# Reading a nanobody interface on a SPOR domain

The target is a SPOR domain-containing protein from Allobacillus, possibly one domain of the full protein: MIWVKAQDQDSLLQVNQLLIKGKKIEGIIQWHPLQKWSEIVGKYDSEERAQAVLDDIFRVVEESNGHFVTYTMPEQ

The starting design is a nanobody, numbered sequentially along the chain shown: QVQLQESGGGLVQAGDSLRLSCTTSGSTSVFIGMGWFRQAPGEEREFGASIRSDGSTKYADSVKGRFTISRDNAKNTVYLQMNSLKAEDTAVYYCAALLRLSPDSTEYGLYWGQGTQVTVSS

Modelled complex:
């Protein structure tokens, strides 16, 4: 699990998965058989940029040193 | 829909070895990167090891020389071989993966597993 600050939001979302949907990144907050909750956490100029953001999130998680990971989604 | 399945956790004695497995399920996926993280009781999550599709690996200093990450491309499985286990290795071990669901898919995602408990008694 990772904490993400979505574009244009003041609060953190705890997400279980981050999925690229075209030029957008969707964060899955809760996956449940009866209820799925997700939010768009970022919109970008290209799918390639969205992929680069996801790669960066993985890199930041690799570089964490035992601290909970809070990632601020880039504005662009 | 992709899920990560960790297995291989358990209770062992200090000095023992244990191998964790993390398998992707639900689709034919293109592996980009996978890693193991751990969280001890009352502590924050810690990076353990990662492997990228180009074969490069990365290890936390606390596990270098004792842990080895590897991948079986045919099984879509990443292993963490943990040797010379110590009491301080006691934690829930989580797998994370950066995957493209198929070469032709726009489905590209970062996924986490539910974790497997490793307990090392002294």

Every structure and every effect described here is computed, scored at the interface by a structure prediction model, and nothing has been confirmed by experiment.

## Leu110 and its neighbours in CDR3

Step 1 is p.Ser50Phe + p.Leu110Ile, one swap in CDR2 and one in CDR3. The predicted effect is strongly negative, so the starting design remains the best design so far. Ser50 hydrogen-bonds to the target's Glu62. Leu110 pairs backbone to backbone with the target's Leu18 and packs on Leu18, Ile57 and Phe58. With both swaps in, the model finds no placement it trusts. Phenylalanine cannot replace serine's hydrogen bond, which may contribute, but the two swaps are not separated.

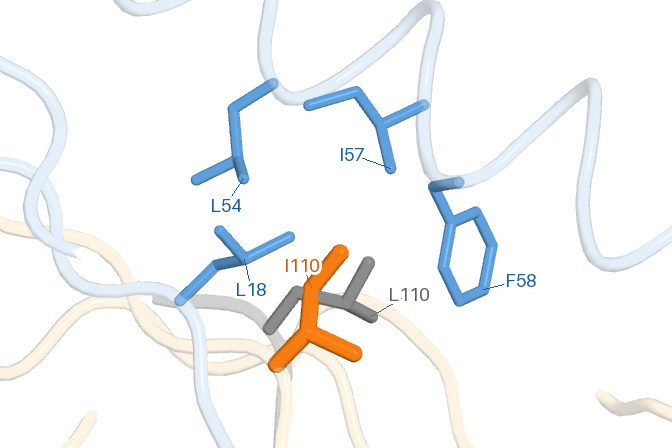
Close-up of p.Leu110Ile, with the old side chain in gray, the new one in orange and the target's Leu18, Leu54, Ile57 and Phe58 in blue. Throughout, dashed lines are the polar contacts of just the one model drawn; the description keeps to bonds found in a majority of the models.

Step 2 brings three CDR3 swaps, p.Arg100Lys + p.Tyr108Arg + p.Leu110Gln. The modelled interaction gets much weaker, and the starting design stays in front. Arg100 only grazes the target's Gln51. Tyr108 does more: it pairs with Ile20 through the backbone, packs on Ile20, Gln51 and Leu54, and hydrogen-bonds to Asp55. None of this survives in a reliable pose. One plausible factor is polar glutamine replacing leucine against a greasy patch.

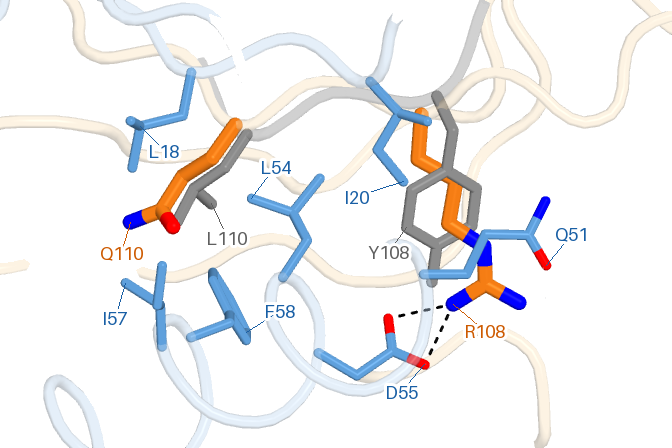
Close-up of p.Tyr108Arg and p.Leu110Gln, with target residues including Leu18, Ile20, Leu54 and Asp55.

In step 3 the swaps are p.Gly33Leu + p.Leu110Ile + p.Tyr111Phe. This design comes out far behind in the prediction, and the starting design is kept. Gly33, in CDR1, lies close to the target's Phe58 with hardly any contact. Tyr111 packs on the target's Gln17 and Leu19. The model cannot place the new version with confidence. All three new side chains are greasy, so polarity is no obvious culprit; the added bulk at position 33 may be.

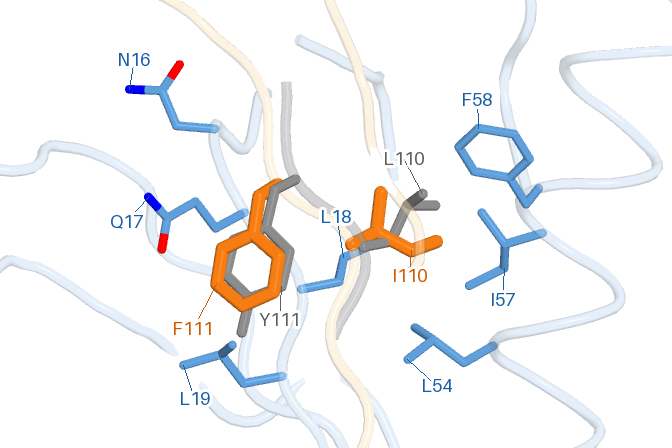
Close-up of p.Leu110Ile and p.Tyr111Phe, with target residues including Gln17, Leu18, Leu19 and Phe58.

Step 4 combines p.Gly33Trp in CDR1, p.Lys58Tyr in CDR2 and p.Tyr108Val in CDR3. The predicted effect is negative, and large; the starting design still leads. Lys58 sits lightly beside two acidic target residues, Glu62 and Glu63, while Tyr108 holds the contacts with Ile20, Gln51, Leu54 and Asp55 described above. No dependable pose comes back. Tryptophan is a very large replacement for glycine so near Phe58, which could be part of the trouble, though the trio cannot be untangled.

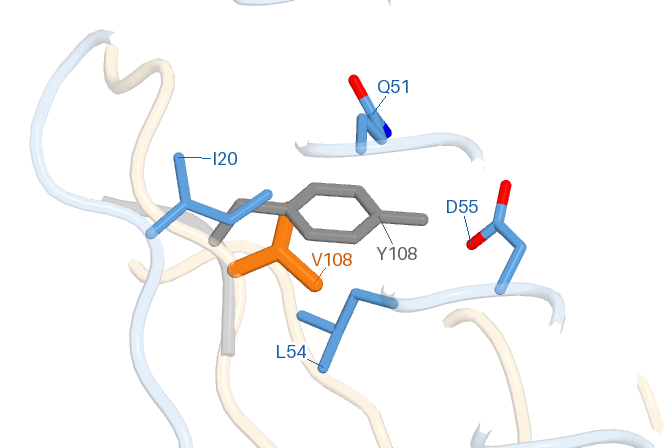
Close-up of p.Tyr108Val, with the target's Ile20, Gln51, Leu54 and Asp55.

Step 5 is a single swap, p.Leu110Tyr. The modelled interaction gets much weaker, and the starting design holds its place. Here the loss belongs to one position. Leucine packs on the target's Leu18, Ile57 and Phe58; with tyrosine there, the model loses its confident placement altogether. Tyrosine is larger and carries a polar hydroxyl, so it probably suits this greasy site poorly.

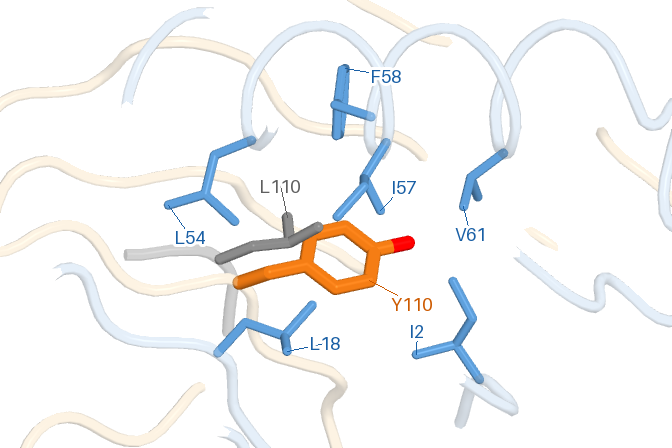
Close-up of p.Leu110Tyr, with target residues including Leu18, Leu54, Ile57 and Phe58.

## The CDR3 loop and the acidic edge by CDR2

Step 6 is p.Arg100Pro, alone, in CDR3. It comes out far behind in the prediction, so the starting design carries on. Yet Arg100 makes only a faint contact with the target's Gln51, too little to explain such a drop. Proline is stiff, and a likelier reason is that it disturbs the shape of the loop that carries the stronger contacts.

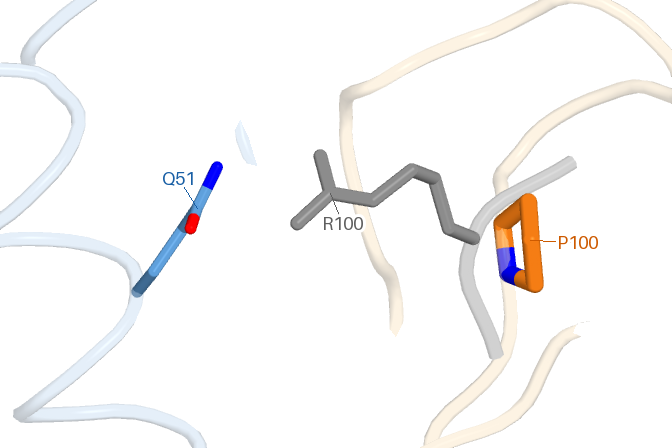
Close-up of p.Arg100Pro laid onto the earlier design's pose, with the target's Gln51.

Step 7 changes three CDR3 positions, p.Thr106Phe + p.Tyr108Leu + p.Leu110His. The predicted effect is heavily negative, and nothing is carried forward. Thr106 packs on the target's Glu47, and Tyr108 and Leu110 hold the neighbouring contacts along Ile20 and Leu18. The model offers no trustworthy pose for the triple variant. Histidine is more polar than leucine, a doubtful match for Ile57 and Phe58, but the blame cannot be assigned to one swap.

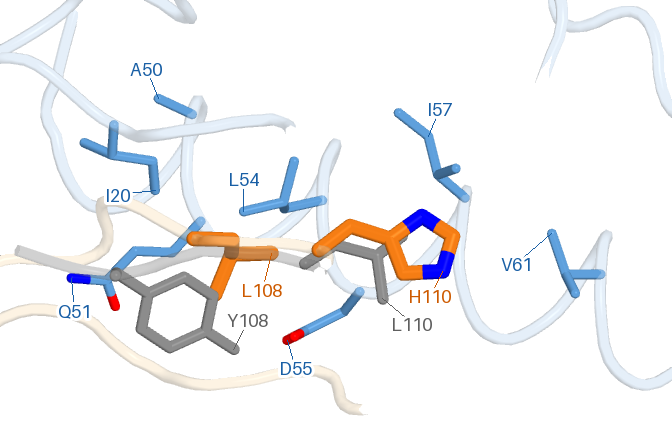
Close-up of p.Tyr108Leu and p.Leu110His laid onto the earlier design's pose, with target residues including Ile20, Gln51, Leu54 and Asp55.

Step 8 is p.Lys58His in CDR2. The modelled interaction gets weaker, though not drastically, and the starting design stays the best so far. Lysine lies near the target's Glu62 and Glu63; histidine keeps only a light touch on Glu62. Lysine's positive charge suits two acidic neighbours, and histidine is often uncharged, so a weaker attraction is a reasonable inference.

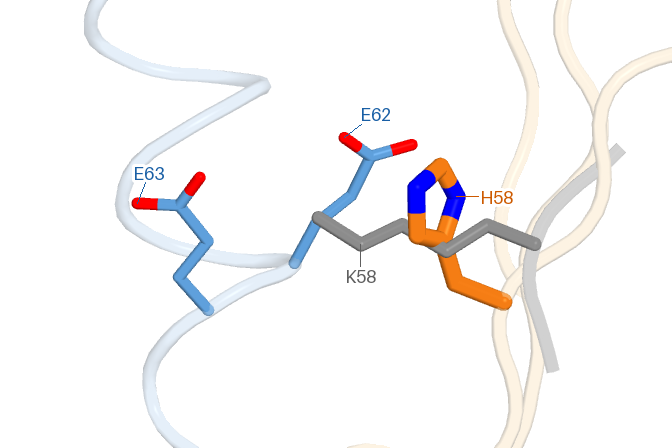
Close-up of p.Lys58His, with the target's Glu62 and Glu63.

Step 9 joins p.Gly33Ile in CDR1 to p.Gly109Asp and p.Leu110Thr in CDR3. It falls far behind in the prediction, leaving the starting design in place. Gly109 runs lightly past the target's Leu18, Leu19 and Leu54, next to the well-packed Leu110. After the swaps, the binder has no confident position. A charged aspartate among three leucines is an unlikely fit, although the other two changes may matter as much.

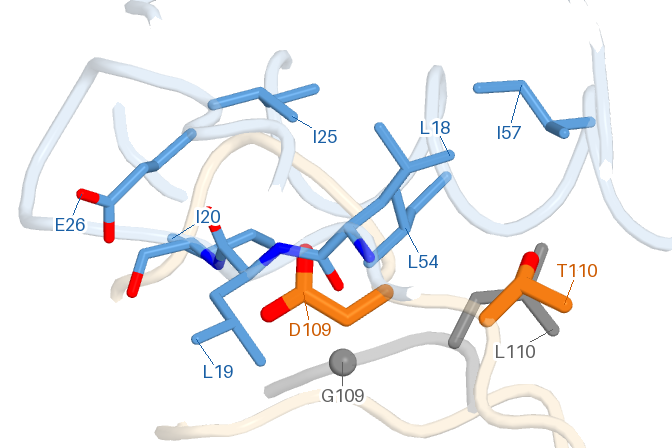
Close-up of p.Gly109Asp and p.Leu110Thr laid onto the earlier design's pose, with target residues including Leu18, Leu19, Leu54 and Ile57.

## Around the target's Phe58

Step 10 is p.Gly35Ala, a single swap in CDR1. The modelled interaction gets stronger, and this becomes the best design so far. Glycine barely meets the target's Phe58, whereas alanine packs against it. Thr106 loses its packing on Glu47 in the same model. The added methyl group is small and greasy, which fits an aromatic neighbour, and the gain seems to outweigh the loss.

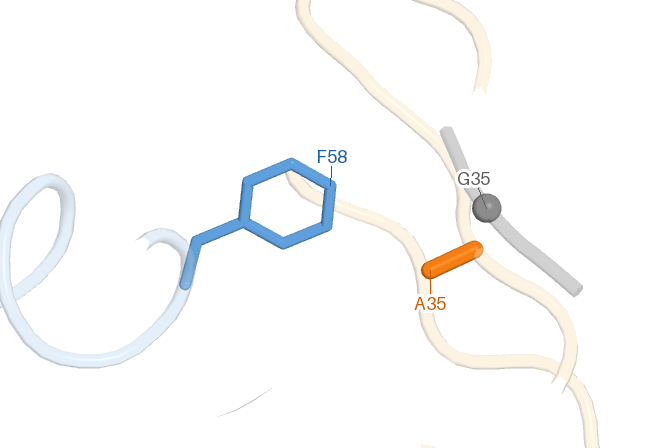
Close-up of p.Gly35Ala, with the target's Phe58.

Step 11 puts p.Tyr111Lys into that Ala35 design. The predicted effect is negative, so Ala35 with Tyr111 remains the best. Tyrosine packs on the target's Gln17 and Leu19; lysine only brushes Gln17. The whole pose shifts as well. Ile32 gains packing on Leu54 and Asp55, and Ser50 on Phe58, but Ala35 leaves Phe58, Leu98 leaves Asp55, and Tyr108 loses its backbone pairing with Ile20. Lysine lacks tyrosine's aromatic ring, which probably makes it a poorer partner for Leu19.

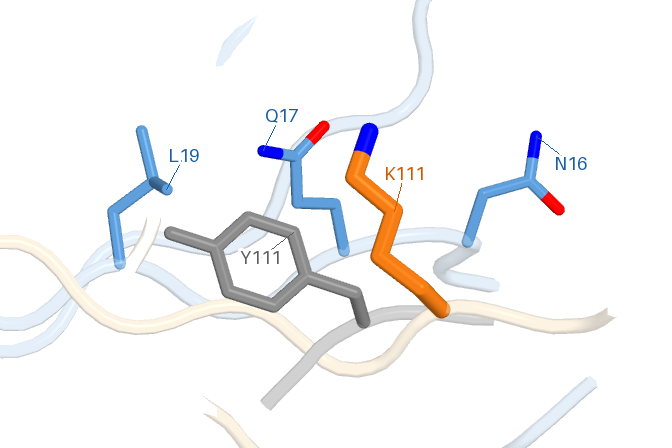
Close-up of p.Tyr111Lys, with the target's Asn16, Gln17 and Leu19.

Step 12 is p.Ser50Glu + p.Leu101Glu + p.Tyr108Phe. This one lands far behind in the prediction, and the Ala35 design is retained. Ser50 hydrogen-bonds to the target's Glu62, while Leu101, in CDR3, has no steady target contact. The model gives no pose worth reading. Glutamate at position 50 would bring a negative charge towards an acidic residue, so repulsion may contribute, with the other swaps still in play.

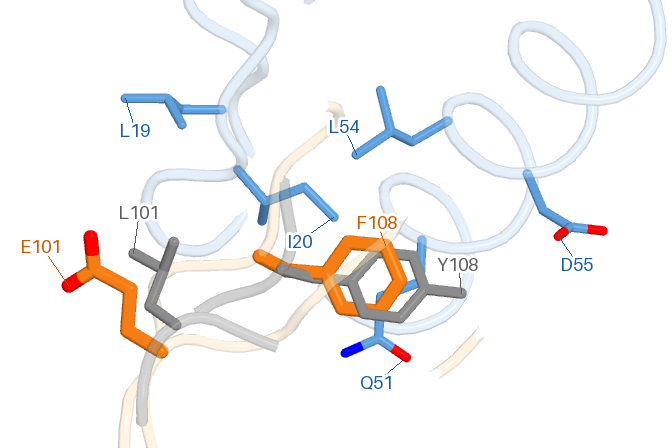
Close-up of p.Leu101Glu and p.Tyr108Phe, with target residues including Ile20, Gln51, Leu54 and Asp55.

In step 13, CDR3 takes p.Leu98Val + p.Leu101Arg + p.Glu107His. The modelled interaction weakens greatly, and the best design so far is unchanged. Leu98 packs on the target's Asp55 and Phe58, and Glu107 lies loosely near Lys21. Neither contact can be followed into the new version, which has no confident pose. Valine is smaller than leucine and may fill the space by Phe58 less well, but that remains one suspect among three.

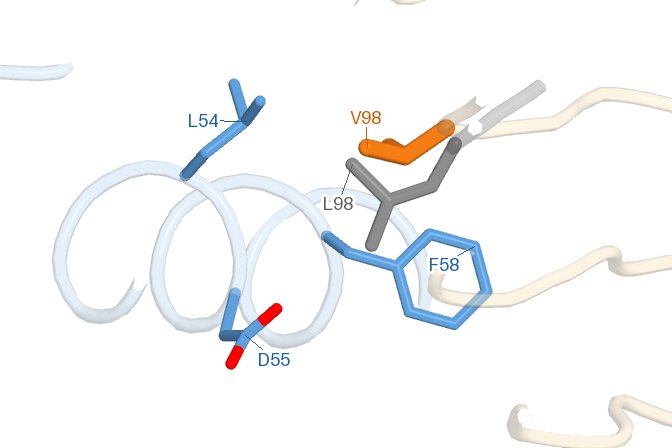
Close-up of p.Leu98Val, with the target's Leu54, Asp55 and Phe58.

Step 14 is p.Gly109Pro on its own. The predicted effect is negative and large, and the Ala35 design stands. Gly109 itself touches the target's Leu18, Leu19 and Leu54 only lightly. Its neighbours, Tyr108 and Leu110, are the residues whose backbones pair with the target. A rigid proline between them probably upsets that pairing.

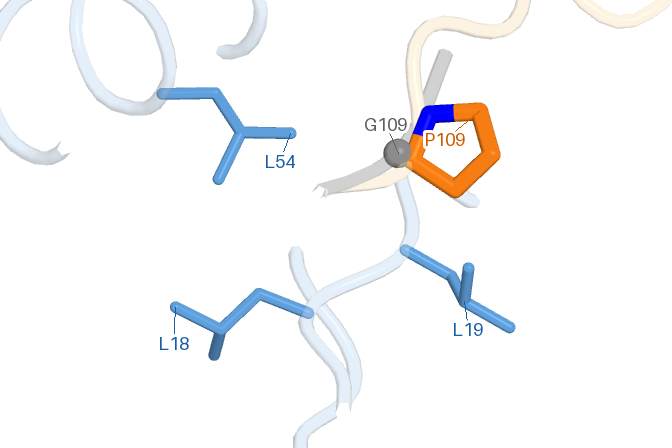
Close-up of p.Gly109Pro laid onto the earlier design's pose, with the target's Leu18, Leu19 and Leu54.

## Phe58 and Ile20 together

Step 15 pairs p.Ala96Met with p.Tyr108Asn, both in CDR3. It comes out ahead in the prediction and is carried forward. Methionine packs on the target's Phe58 and Val61, where alanine hardly reached. Asparagine keeps the backbone pairing and packing with Ile20 but gives up Gln51, Leu54 and the hydrogen bond to Asp55. Elsewhere, Ser50 gains Phe58 and Arg100 gains Gln51. Methionine's greasy contact may pay for what position 108 loses, but the pair was never split.

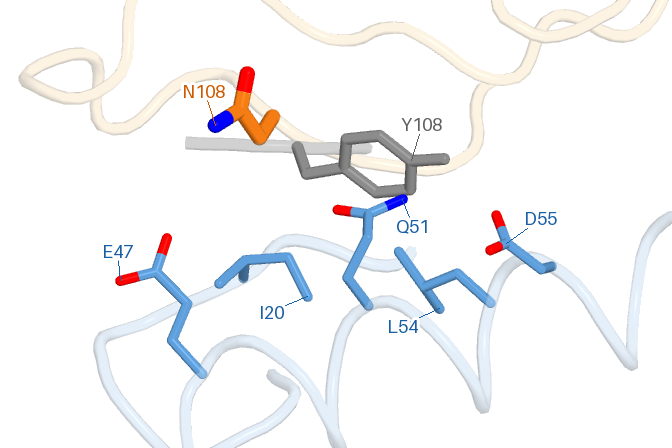
Close-up of p.Tyr108Asn, with target residues including Ile20, Gln51, Leu54 and Asp55.

Step 16 adds p.Gly33Ala + p.Lys58Asn + p.Asn108Trp. The modelled interaction gets stronger, making this the best design so far. Ala33 now packs on the target's Phe58. Trp108 retains the Ile20 contacts and adds Gln51, while Asn58 only skims Glu62, where lysine had packed. Phe37 gains Val61. Arg52 trades its salt bridge with Glu62 for one with Asp55, moving close to the like-charged Arg59, and both it and Ser50 lose packing on Phe58. Extra greasy and aromatic surface at positions 33 and 108 is a likely source of the gain, though the swaps were made together.

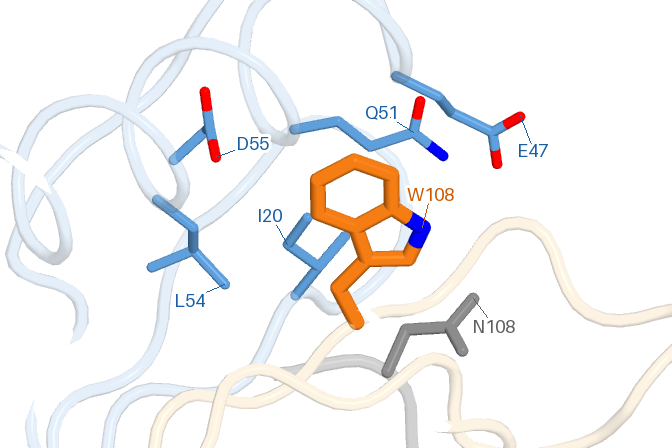
Close-up of p.Asn108Trp, with target residues including Ile20, Gln51, Leu54 and Asp55.

Step 17 is p.Ala35Leu + p.Leu110Tyr. It comes out far behind in the prediction and is not kept. Ala35 packs on the target's Phe58, and Leu110 on Leu18, Ile57 and Phe58; the model places neither replacement with confidence. Tyr110 alone had the same result in the starting design, so it may well suffice here. What Leu35 does by itself stays unknown.

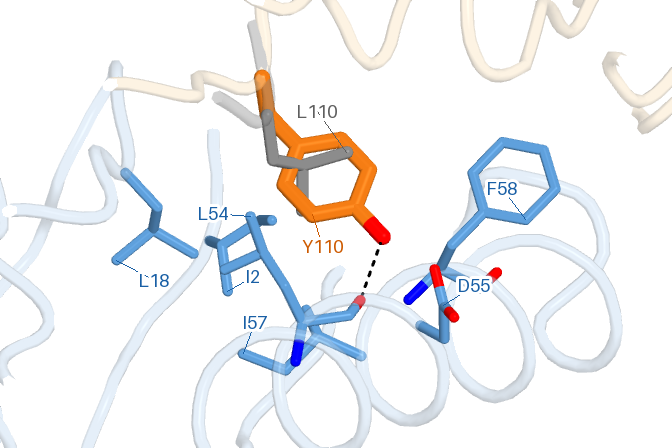
Close-up of p.Leu110Tyr, with target residues including Leu18, Leu54, Ile57 and Phe58.

The overall best is therefore the design from step 16, predicted to interact far more strongly than the start. It carries Ala33, Ala35, Asn58, Met96 and Trp108: QVQLQESGGGLVQAGDSLRLSCTTSGSTSVFIAMAWFRQAPGEEREFGASIRSDGSTNYADSVKGRFTISRDNAKNTVYLQMNSLKAEDTAVYYCMALLRLSPDSTEWGLYWGQGTQVTVSS

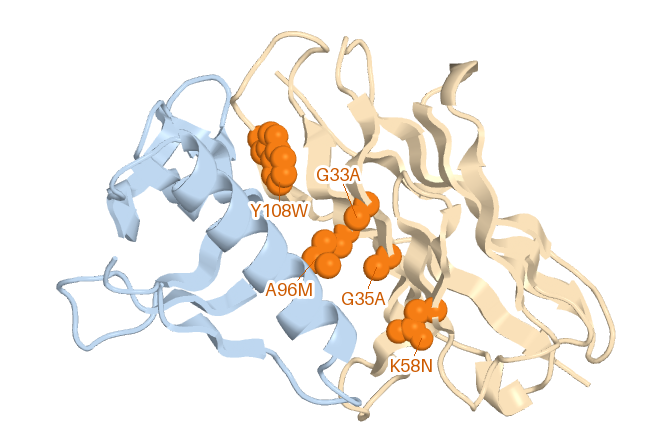
The whole final complex, with the target in pale blue, the binder in pale orange and the side chains that differ from the start as orange spheres.

## What this target wants from a binder

The predictions favor a greasy surface around the target's Phe58. Small alanines suit positions 33 and 35, with the evidence cleanest at 35, where the swap was made alone. Larger residues at 33 appear only in failing groups. Methionine at 96 and leucine at 98 add to the same surface.

Leucine at 110 looks like the anchor. Tyrosine fails there alone, and isoleucine, glutamine, histidine and threonine fail only in company, so the case against those four is weaker. Next to it, position 108 should keep its backbone pairing with Ile20. Tryptophan is the favored side chain, and the hydrogen bond from Tyr108 to Asp55 appears dispensable. Tyrosine at 111 is worth keeping over lysine.

On the acidic edge, Ser50 hydrogen-bonds to Glu62 and Arg52 bridges to Asp55. Added negative charge is best avoided here, though that advice rests on chemistry and one mixed trial. Position 58 is less settled: histidine costs something alone, yet asparagine sits in the best design.

Finally, the predictions favor keeping proline out of positions 100 and 109. Both residues touch the target only lightly, but the loop's shape seems to depend on them.